The target is a bacterial glyoxalase/bleomycin resistance protein/dioxygenase.

Target sequence: MDEQPYAAAITFVPVADLHASAVCYGAALGLPLVLDQGGIHIYRVARGGYLGLCQQAAPPIADDRLILTIVTADVDAVYQRLVAAGITTDGPPRENPRYRIYHFFARDPDGYRLEVQRFLHPFDGDERQTR

Starting minibinder: SDEEEVRRIRKELLKALKSVGLSEGIANAAEIVVESGSVKHMIAVLRAIAVAHPDAEVGRLKRRLEALQ

Predicted complex (target, then binder):
């Protein structure tokens, strides 16, 4: 029996415009929308991992201490979709040998730091990328 | 008018989305954005669709929206 103590984890962040967020997380990142509660959208990022977006009237102030990191084998394809959708990036994907990753950063519509990366070494999360 | 053209493009976009095998995320986003009526966001969605689904015939719709900018 798998004795994992929790069924899921959700990170909630405030956003100014759920439609702008849908361009980023839905269209460009390709995350499925799994809950729509009017002013709240929840996207599935991975098995058991979710991003919740809470619309608020005032634009949020993005906190640079938080990075929303998406791990994927297909970093280049995600980069192309984000750029096509007009999402700001810090440049094309590149290796970071200190952490042994292949990645790039972007800013979502509210200015939150978004990272898209692949590990260049075995990682526990990669076990869920099997066919 | 520009408003009528946006409405026609929205209808054509929704119809086109049903005819292609879009991923669930892109389909959800397209519906949300189309319902908003935002030309800017619809252009962004169409650009992402073109990258992800190169066989989707969305280029004409994108150019029509860009002409309204």
């Amino acid at each position: 029996m798998d004795e994992q103590p929790y069924a899921a984890a959700i990170t909630f962040v405030p956003v100014a415009d759920l439609h702008a967020s849908a361009v980023c997380y839905g269209a460009a990142l390709g995350l499925p929308l799994v809950l729509d509660q009017g002013g709240i959208h929840i996207y599935r990022v991975a098995r058991g991992g979710y991003l919740g977006l809470c619309q608020q009237a005032a634009p949020p102030i993005a906190d640079d201490r938080l990075i929303l990191t998406i791990v994927t084998a297909d970093v280049d394809a995600v980069y192309q979709r984000l750029v096509a959708a007009g999402i700001t990036t810090d440049g094309p994907p590149r290796e970071n040998p200190r952490y042994r990753i292949y990645h790039f950063f972007a800013r979502d519509p509210d200015g939150y730091r978004l990272e898209v990366q692949r590990f260049l070494h075995p990682f526990d999360g990669d076990e869920r990328q099997t066919r | 008018s520009d408003e009528e053209e946006v409405r026609r493009i929205r209808k054509e976009l929704l119809k086109a989305l049903k005819s292609v095998g879009l991923s669930e995320g892109i389909a959800n986003a397209a519906e949300i954005v189309v319902e908003s009526g935002s030309v800017k966001h619809m252009i962004a969605v169409l650009r992402a669709i073109a990258v992800a689904h190169p066989d989707a015939e969305v280029g004409r719709l994108k150019r029509r929206l860009e002409a309204l900018q």

All structures and outcomes here are computed, not measured, and come from scoring the interface of predicted complexes.

The first mutant, Ile26Glu, ranks higher than the start and becomes the running best. In the binder's second helix, isoleucine rests against target Ala27, whereas glutamate only grazes target Gly26 and Ala27. The benefit may arise elsewhere: binder Ser36 now hydrogen-bonds to target His19, and binder Ala44 and Val45 settle against target Val23.

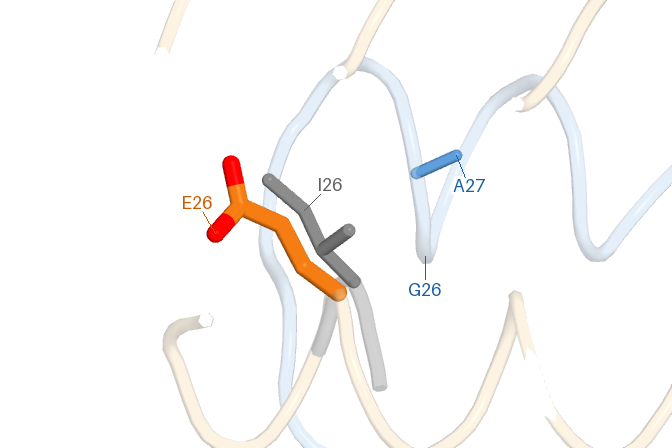
Ile26Glu beside target Gly26 and Ala27, with the old side chain gray, the new one orange and target residues blue. In every panel, a dashed line is a polar contact in that particular model; the discussion ignores those that don't recur across predictions.

Ala29Met scores far below the running best. Either side chain meets target Ala22, Gly26 and Ala27, but with methionine, binder Glu24 leaves target Pro32 and binder Asn28 loses its hydrogen bond to the backbone of target Leu33. The extra bulk probably wedges the helices apart.

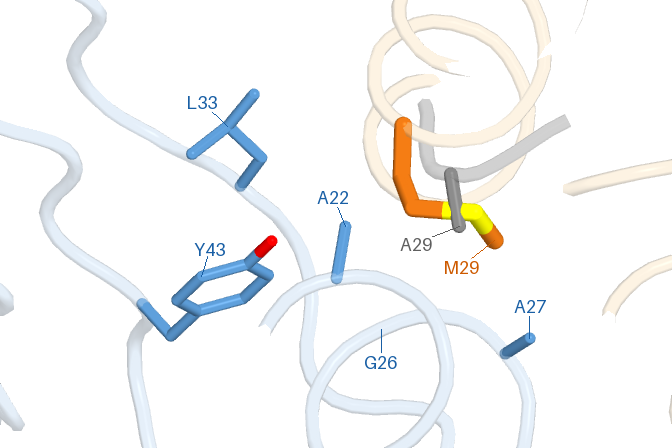
Ala29Met with target Ala22, Gly26, Ala27, Leu33 and Tyr43.

With Val45Leu, in the third helix, the modelled interface improves, and the edit is kept. Leucine actually makes less contact with target Val23 and Ala27 than valine does. However, binder Glu26 now rests on target Ala27, and binder Ile32 on target His19 and His41, suggesting that the edit seats the neighboring helix better.

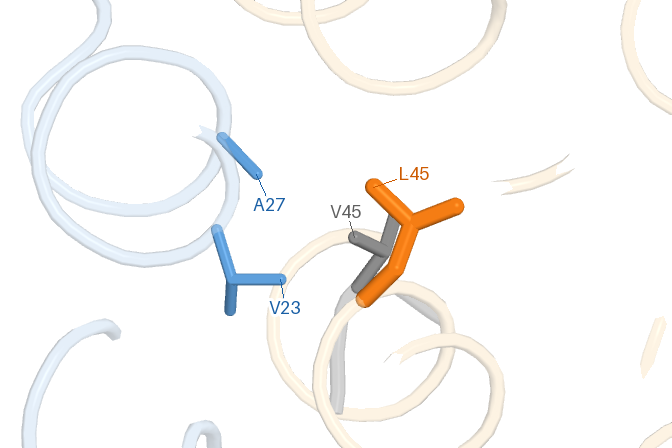
Val45Leu with target Val23 and Ala27.

Glu24Phe ranks lower than the running best. Glutamate lies against target Pro32, a loop residue that phenylalanine hardly reaches. Aromatic rings often pair well with proline, but the flexible glutamate seems to fit this geometry better.

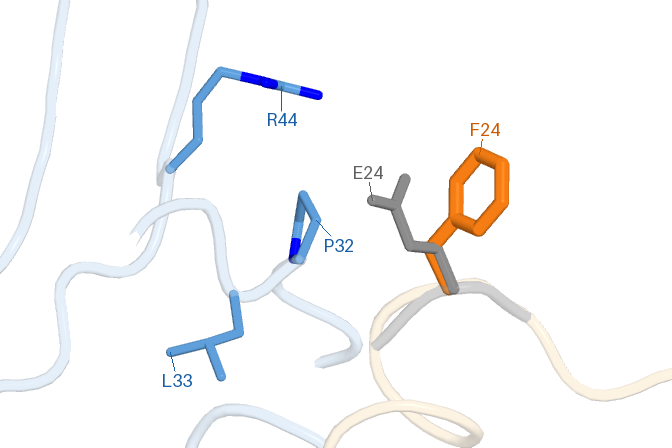
Glu24Phe near target Pro32, Leu33 and Arg44.

Ala48Trp is predicted to diminish binding sharply. From the third helix, tryptophan keeps alanine's contacts with target Ala27 and Ala28 and adds target Arg81, Ala84 and Ala85. Meanwhile, binder Ala44 and Arg47 lose their hold on target Ala85 and Ala84, so the rigid ring may make room by displacing its neighbors.

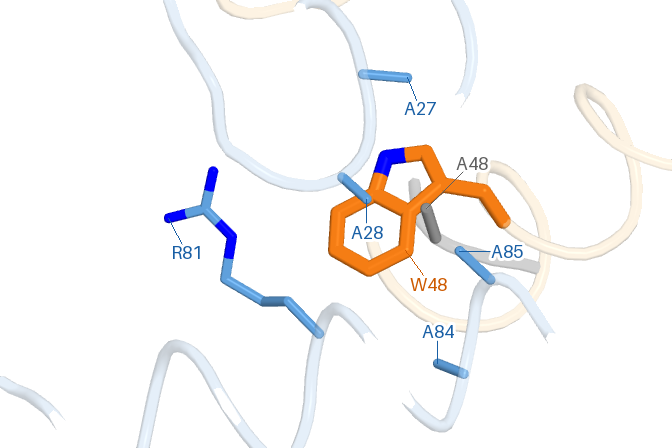
Ala48Trp among target Ala27, Ala28, Arg81, Ala84 and Ala85.

The binder edit His41Asn, also in the third helix, is computed to be unfavorable. Asparagine stays against target His19 and Ala20 and adds a hydrogen bond to target Asp17. Binder Ser36, though, stops hydrogen-bonding to target His19, and binder Val33 leaves target Val23. Together these losses appear to outweigh the new bond.

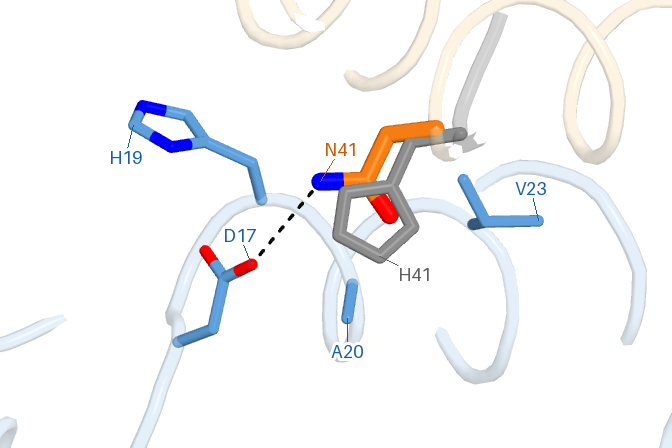
Binder His41Asn with target Asp17, His19, Ala20 and Val23.

With Gly25His, the modelled interface deteriorates badly. Glycine, in the second helix, only skims the place where a target helix runs into a loop. Histidine presses on target Gly30 and Leu31, while binder Glu24 and Glu26 lose their packing and binder Asn28 its hydrogen bond. Having no side chain here probably permits a close approach.

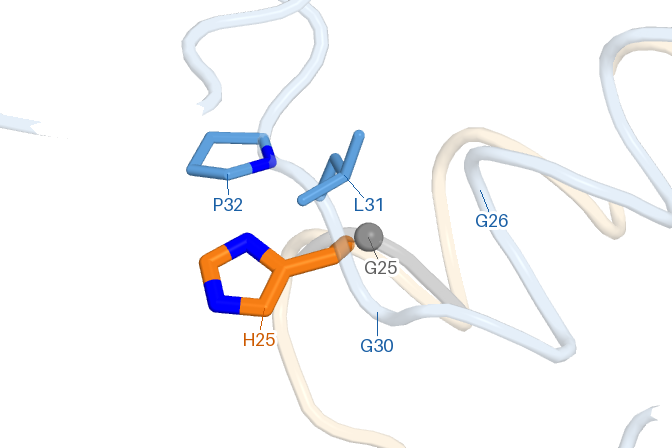
Gly25His beside target Gly26, Gly30, Leu31 and Pro32.

Val51Ser scores about level with the running best and is not carried forward. Serine trades valine's contacts with target Gln80 and Arg81 for one with target Ala84. Some packing is lost elsewhere, perhaps offset by new hydrogen bonds between binder His41 and target Asp17 and between the backbones of binder Glu26 and target Gly26.

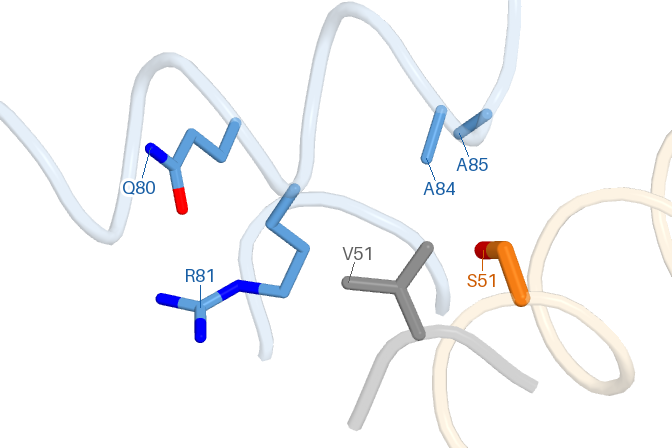
Val51Ser with target Gln80, Arg81, Ala84 and Ala85.

Ser36Ala leaves the ranking essentially unchanged, so serine stays. This binder loop residue hydrogen-bonds to target His19 through both side chain and backbone, whereas alanine merely brushes it. Those bonds may contribute little overall, as often happens where water can take their place.

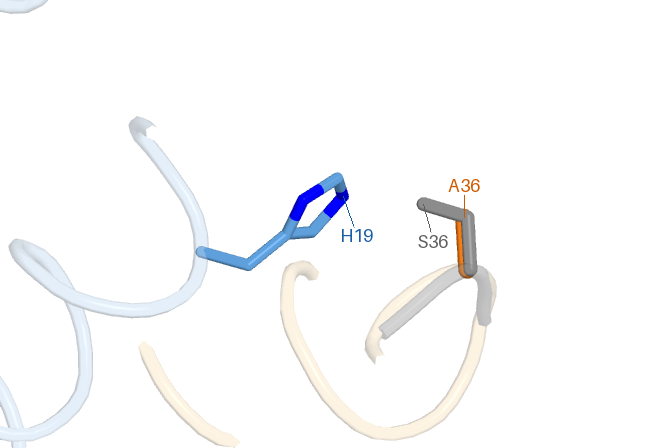
Ser36Ala next to target His19.

Ile32Ser scores below the running best. From the second helix, isoleucine spans target His19, Ala22 and His41. Serine retains only a light touch on target His19, and the backbone of binder Ser36 loses its bond to that residue. A small polar group presumably leaves this patch poorly covered.

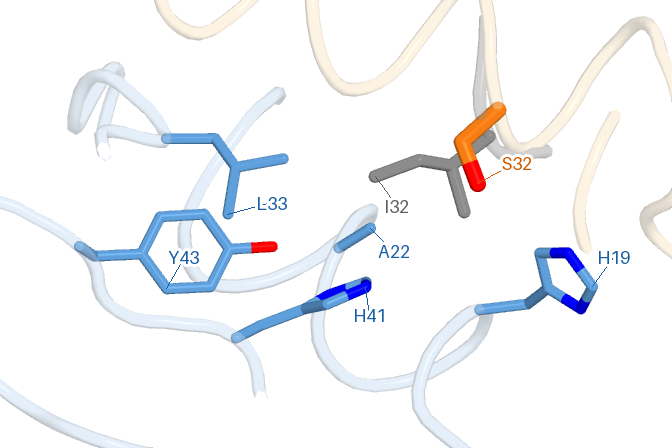
Ile32Ser with target His19, Ala22, Leu33, His41 and Tyr43.

Ala29Met, now tried on a binder carrying Leu45, again ranks far lower. Methionine keeps alanine's partners, but binder Glu24 and Glu26 come away from the target, and binder Asn28 once more loses its hydrogen bond. The repeat supports the idea that space here is tight.

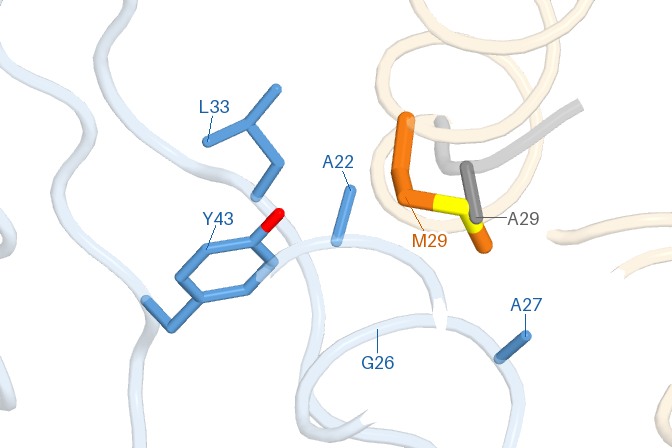
Ala29Met alongside target Ala22, Gly26, Ala27, Leu33 and Tyr43.

Val33Tyr is computed to be strongly unfavorable. Valine, in the second helix, nestles against target His19 and Val23. The mutant cannot be placed reliably on the target, so its contacts are unknown, although crowding by the large ring is a plausible cause.

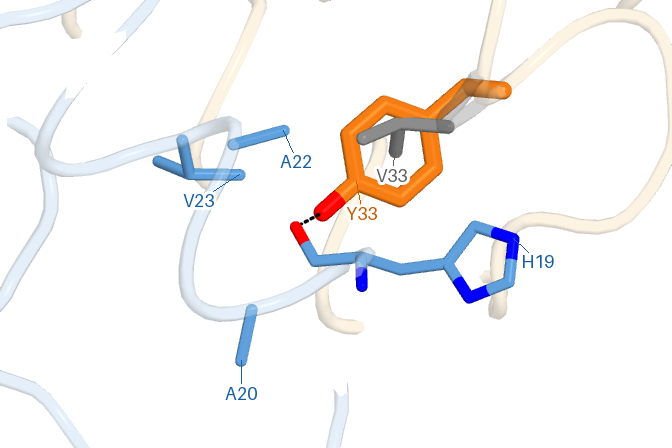
Val33Tyr with target His19, Ala20, Ala22 and Val23.

Gly37Tyr is predicted to diminish binding. This loop glycine sits at the fringe of target His19, and tyrosine finds no consistent partner. Binder Val33 loses its packing on that histidine and binder Ser36 its hydrogen bonds, possibly because the loop needs a backbone shape that glycine adopts more easily.

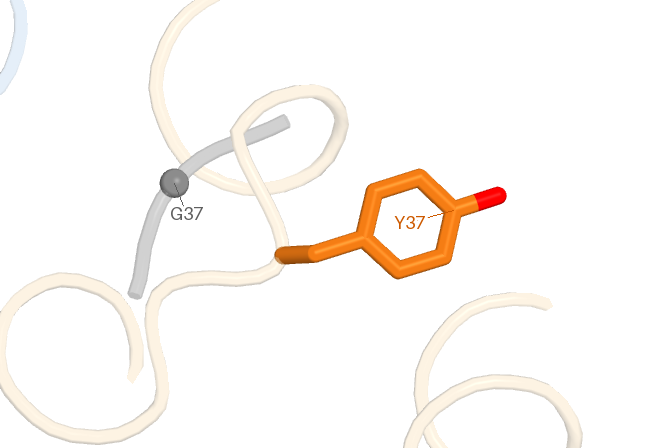
Gly37Tyr, with the old binder laid onto the new pose and no target residue near enough to draw.

Ala48Met is computed to be roughly neutral, and alanine is retained. Methionine adds target Arg81 and Ala85 to alanine's contacts. Binder Glu26 gains a salt bridge to that arginine, while binder Val51 loses touch with it. A flexible chain seems to fit where tryptophan does not, though without net benefit.

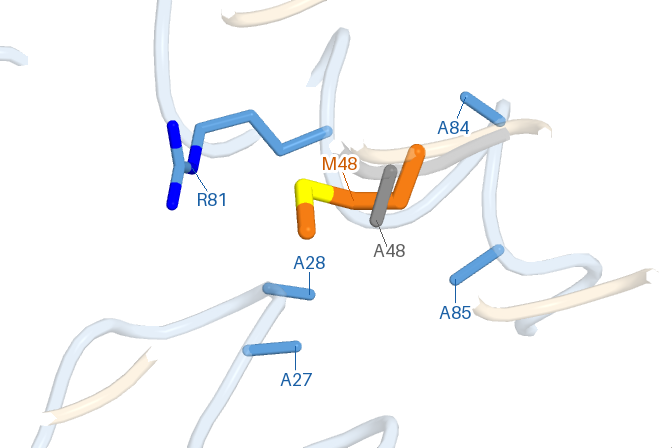
Ala48Met among target Ala27, Ala28, Arg81, Ala84 and Ala85.

The Asn28Val mutant scores far below the running best. Valine still lies against target Leu33, but its side chain cannot hydrogen-bond to that residue's backbone as asparagine does. Binder Val33 also leaves target His19, and binder Ser36 loses its bonds there. The asparagine may help hold the whole second helix in register.

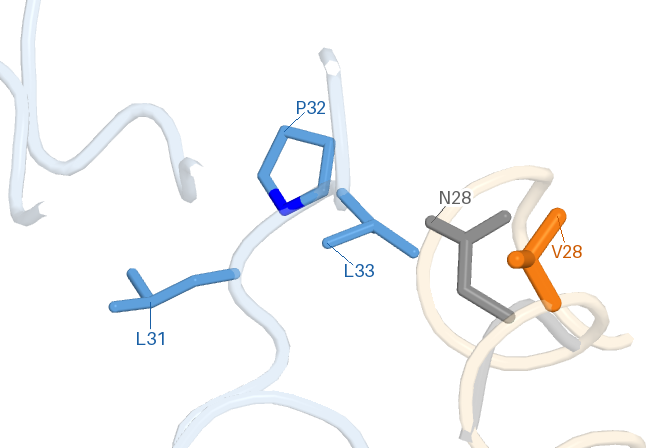
Asn28Val beside target Leu31, Pro32 and Leu33.

Ala52Asp is predicted to boost binding and joins the running best. Alanine, in the third helix, scarcely reaches target Arg81, whereas aspartate forms a salt bridge with it. Binder Ala48 also gains contact with target Ala85. Pairing opposite charges is the likeliest source of the gain.

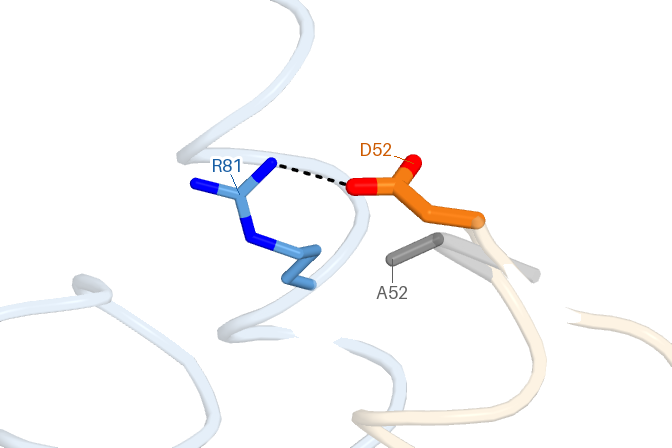
Ala52Asp with target Arg81.

The best design overall is Ile26Glu+Val45Leu+Ala52Asp, which ranks far higher than the start and has a confidently predicted interface.

Final sequence: SDEEEVRRIRKELLKALKSVGLSEGEANAAEIVVESGSVKHMIALLRAIAVDHPDAEVGRLKRRLEALQ

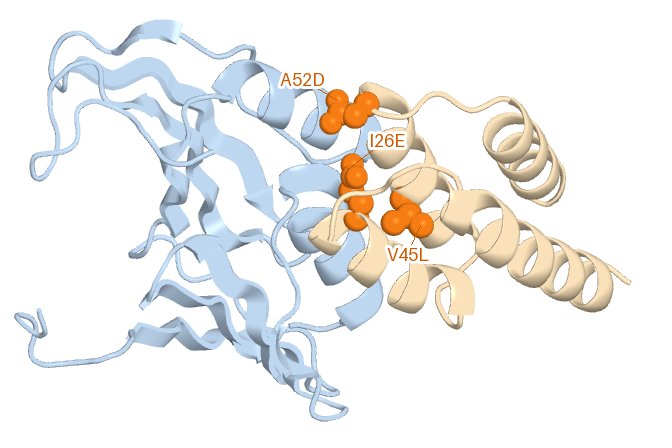
The final complex, with the target pale blue, the binder pale orange and the side chains of Ile26Glu+Val45Leu+Ala52Asp as orange spheres.

Against this target, the predictions favor a binder whose second helix lies close to the surface. That means small binder residues at Gly25 and Ala29, with binder Asn28 hydrogen-bonding to the backbone of target Leu33. Medium-sized hydrophobic side chains at binder Ile32 and Val33 cover target His19, Ala22 and Val23. Elsewhere on the binder, glutamate is preferred to phenylalanine at position 24 and to isoleucine at 26, histidine to asparagine at 41, and leucine to valine at 45. An acidic side chain at binder position 52 complements target Arg81.

Binder positions 36, 48 and 51 are more forgiving, accepting alanine, methionine and serine respectively. The predictions disfavor bulk at binder positions 25 and 29, large aromatic rings at 33, 37 and 48, a small polar residue at 32, and loss of the hydrogen-bonding side chain at 28.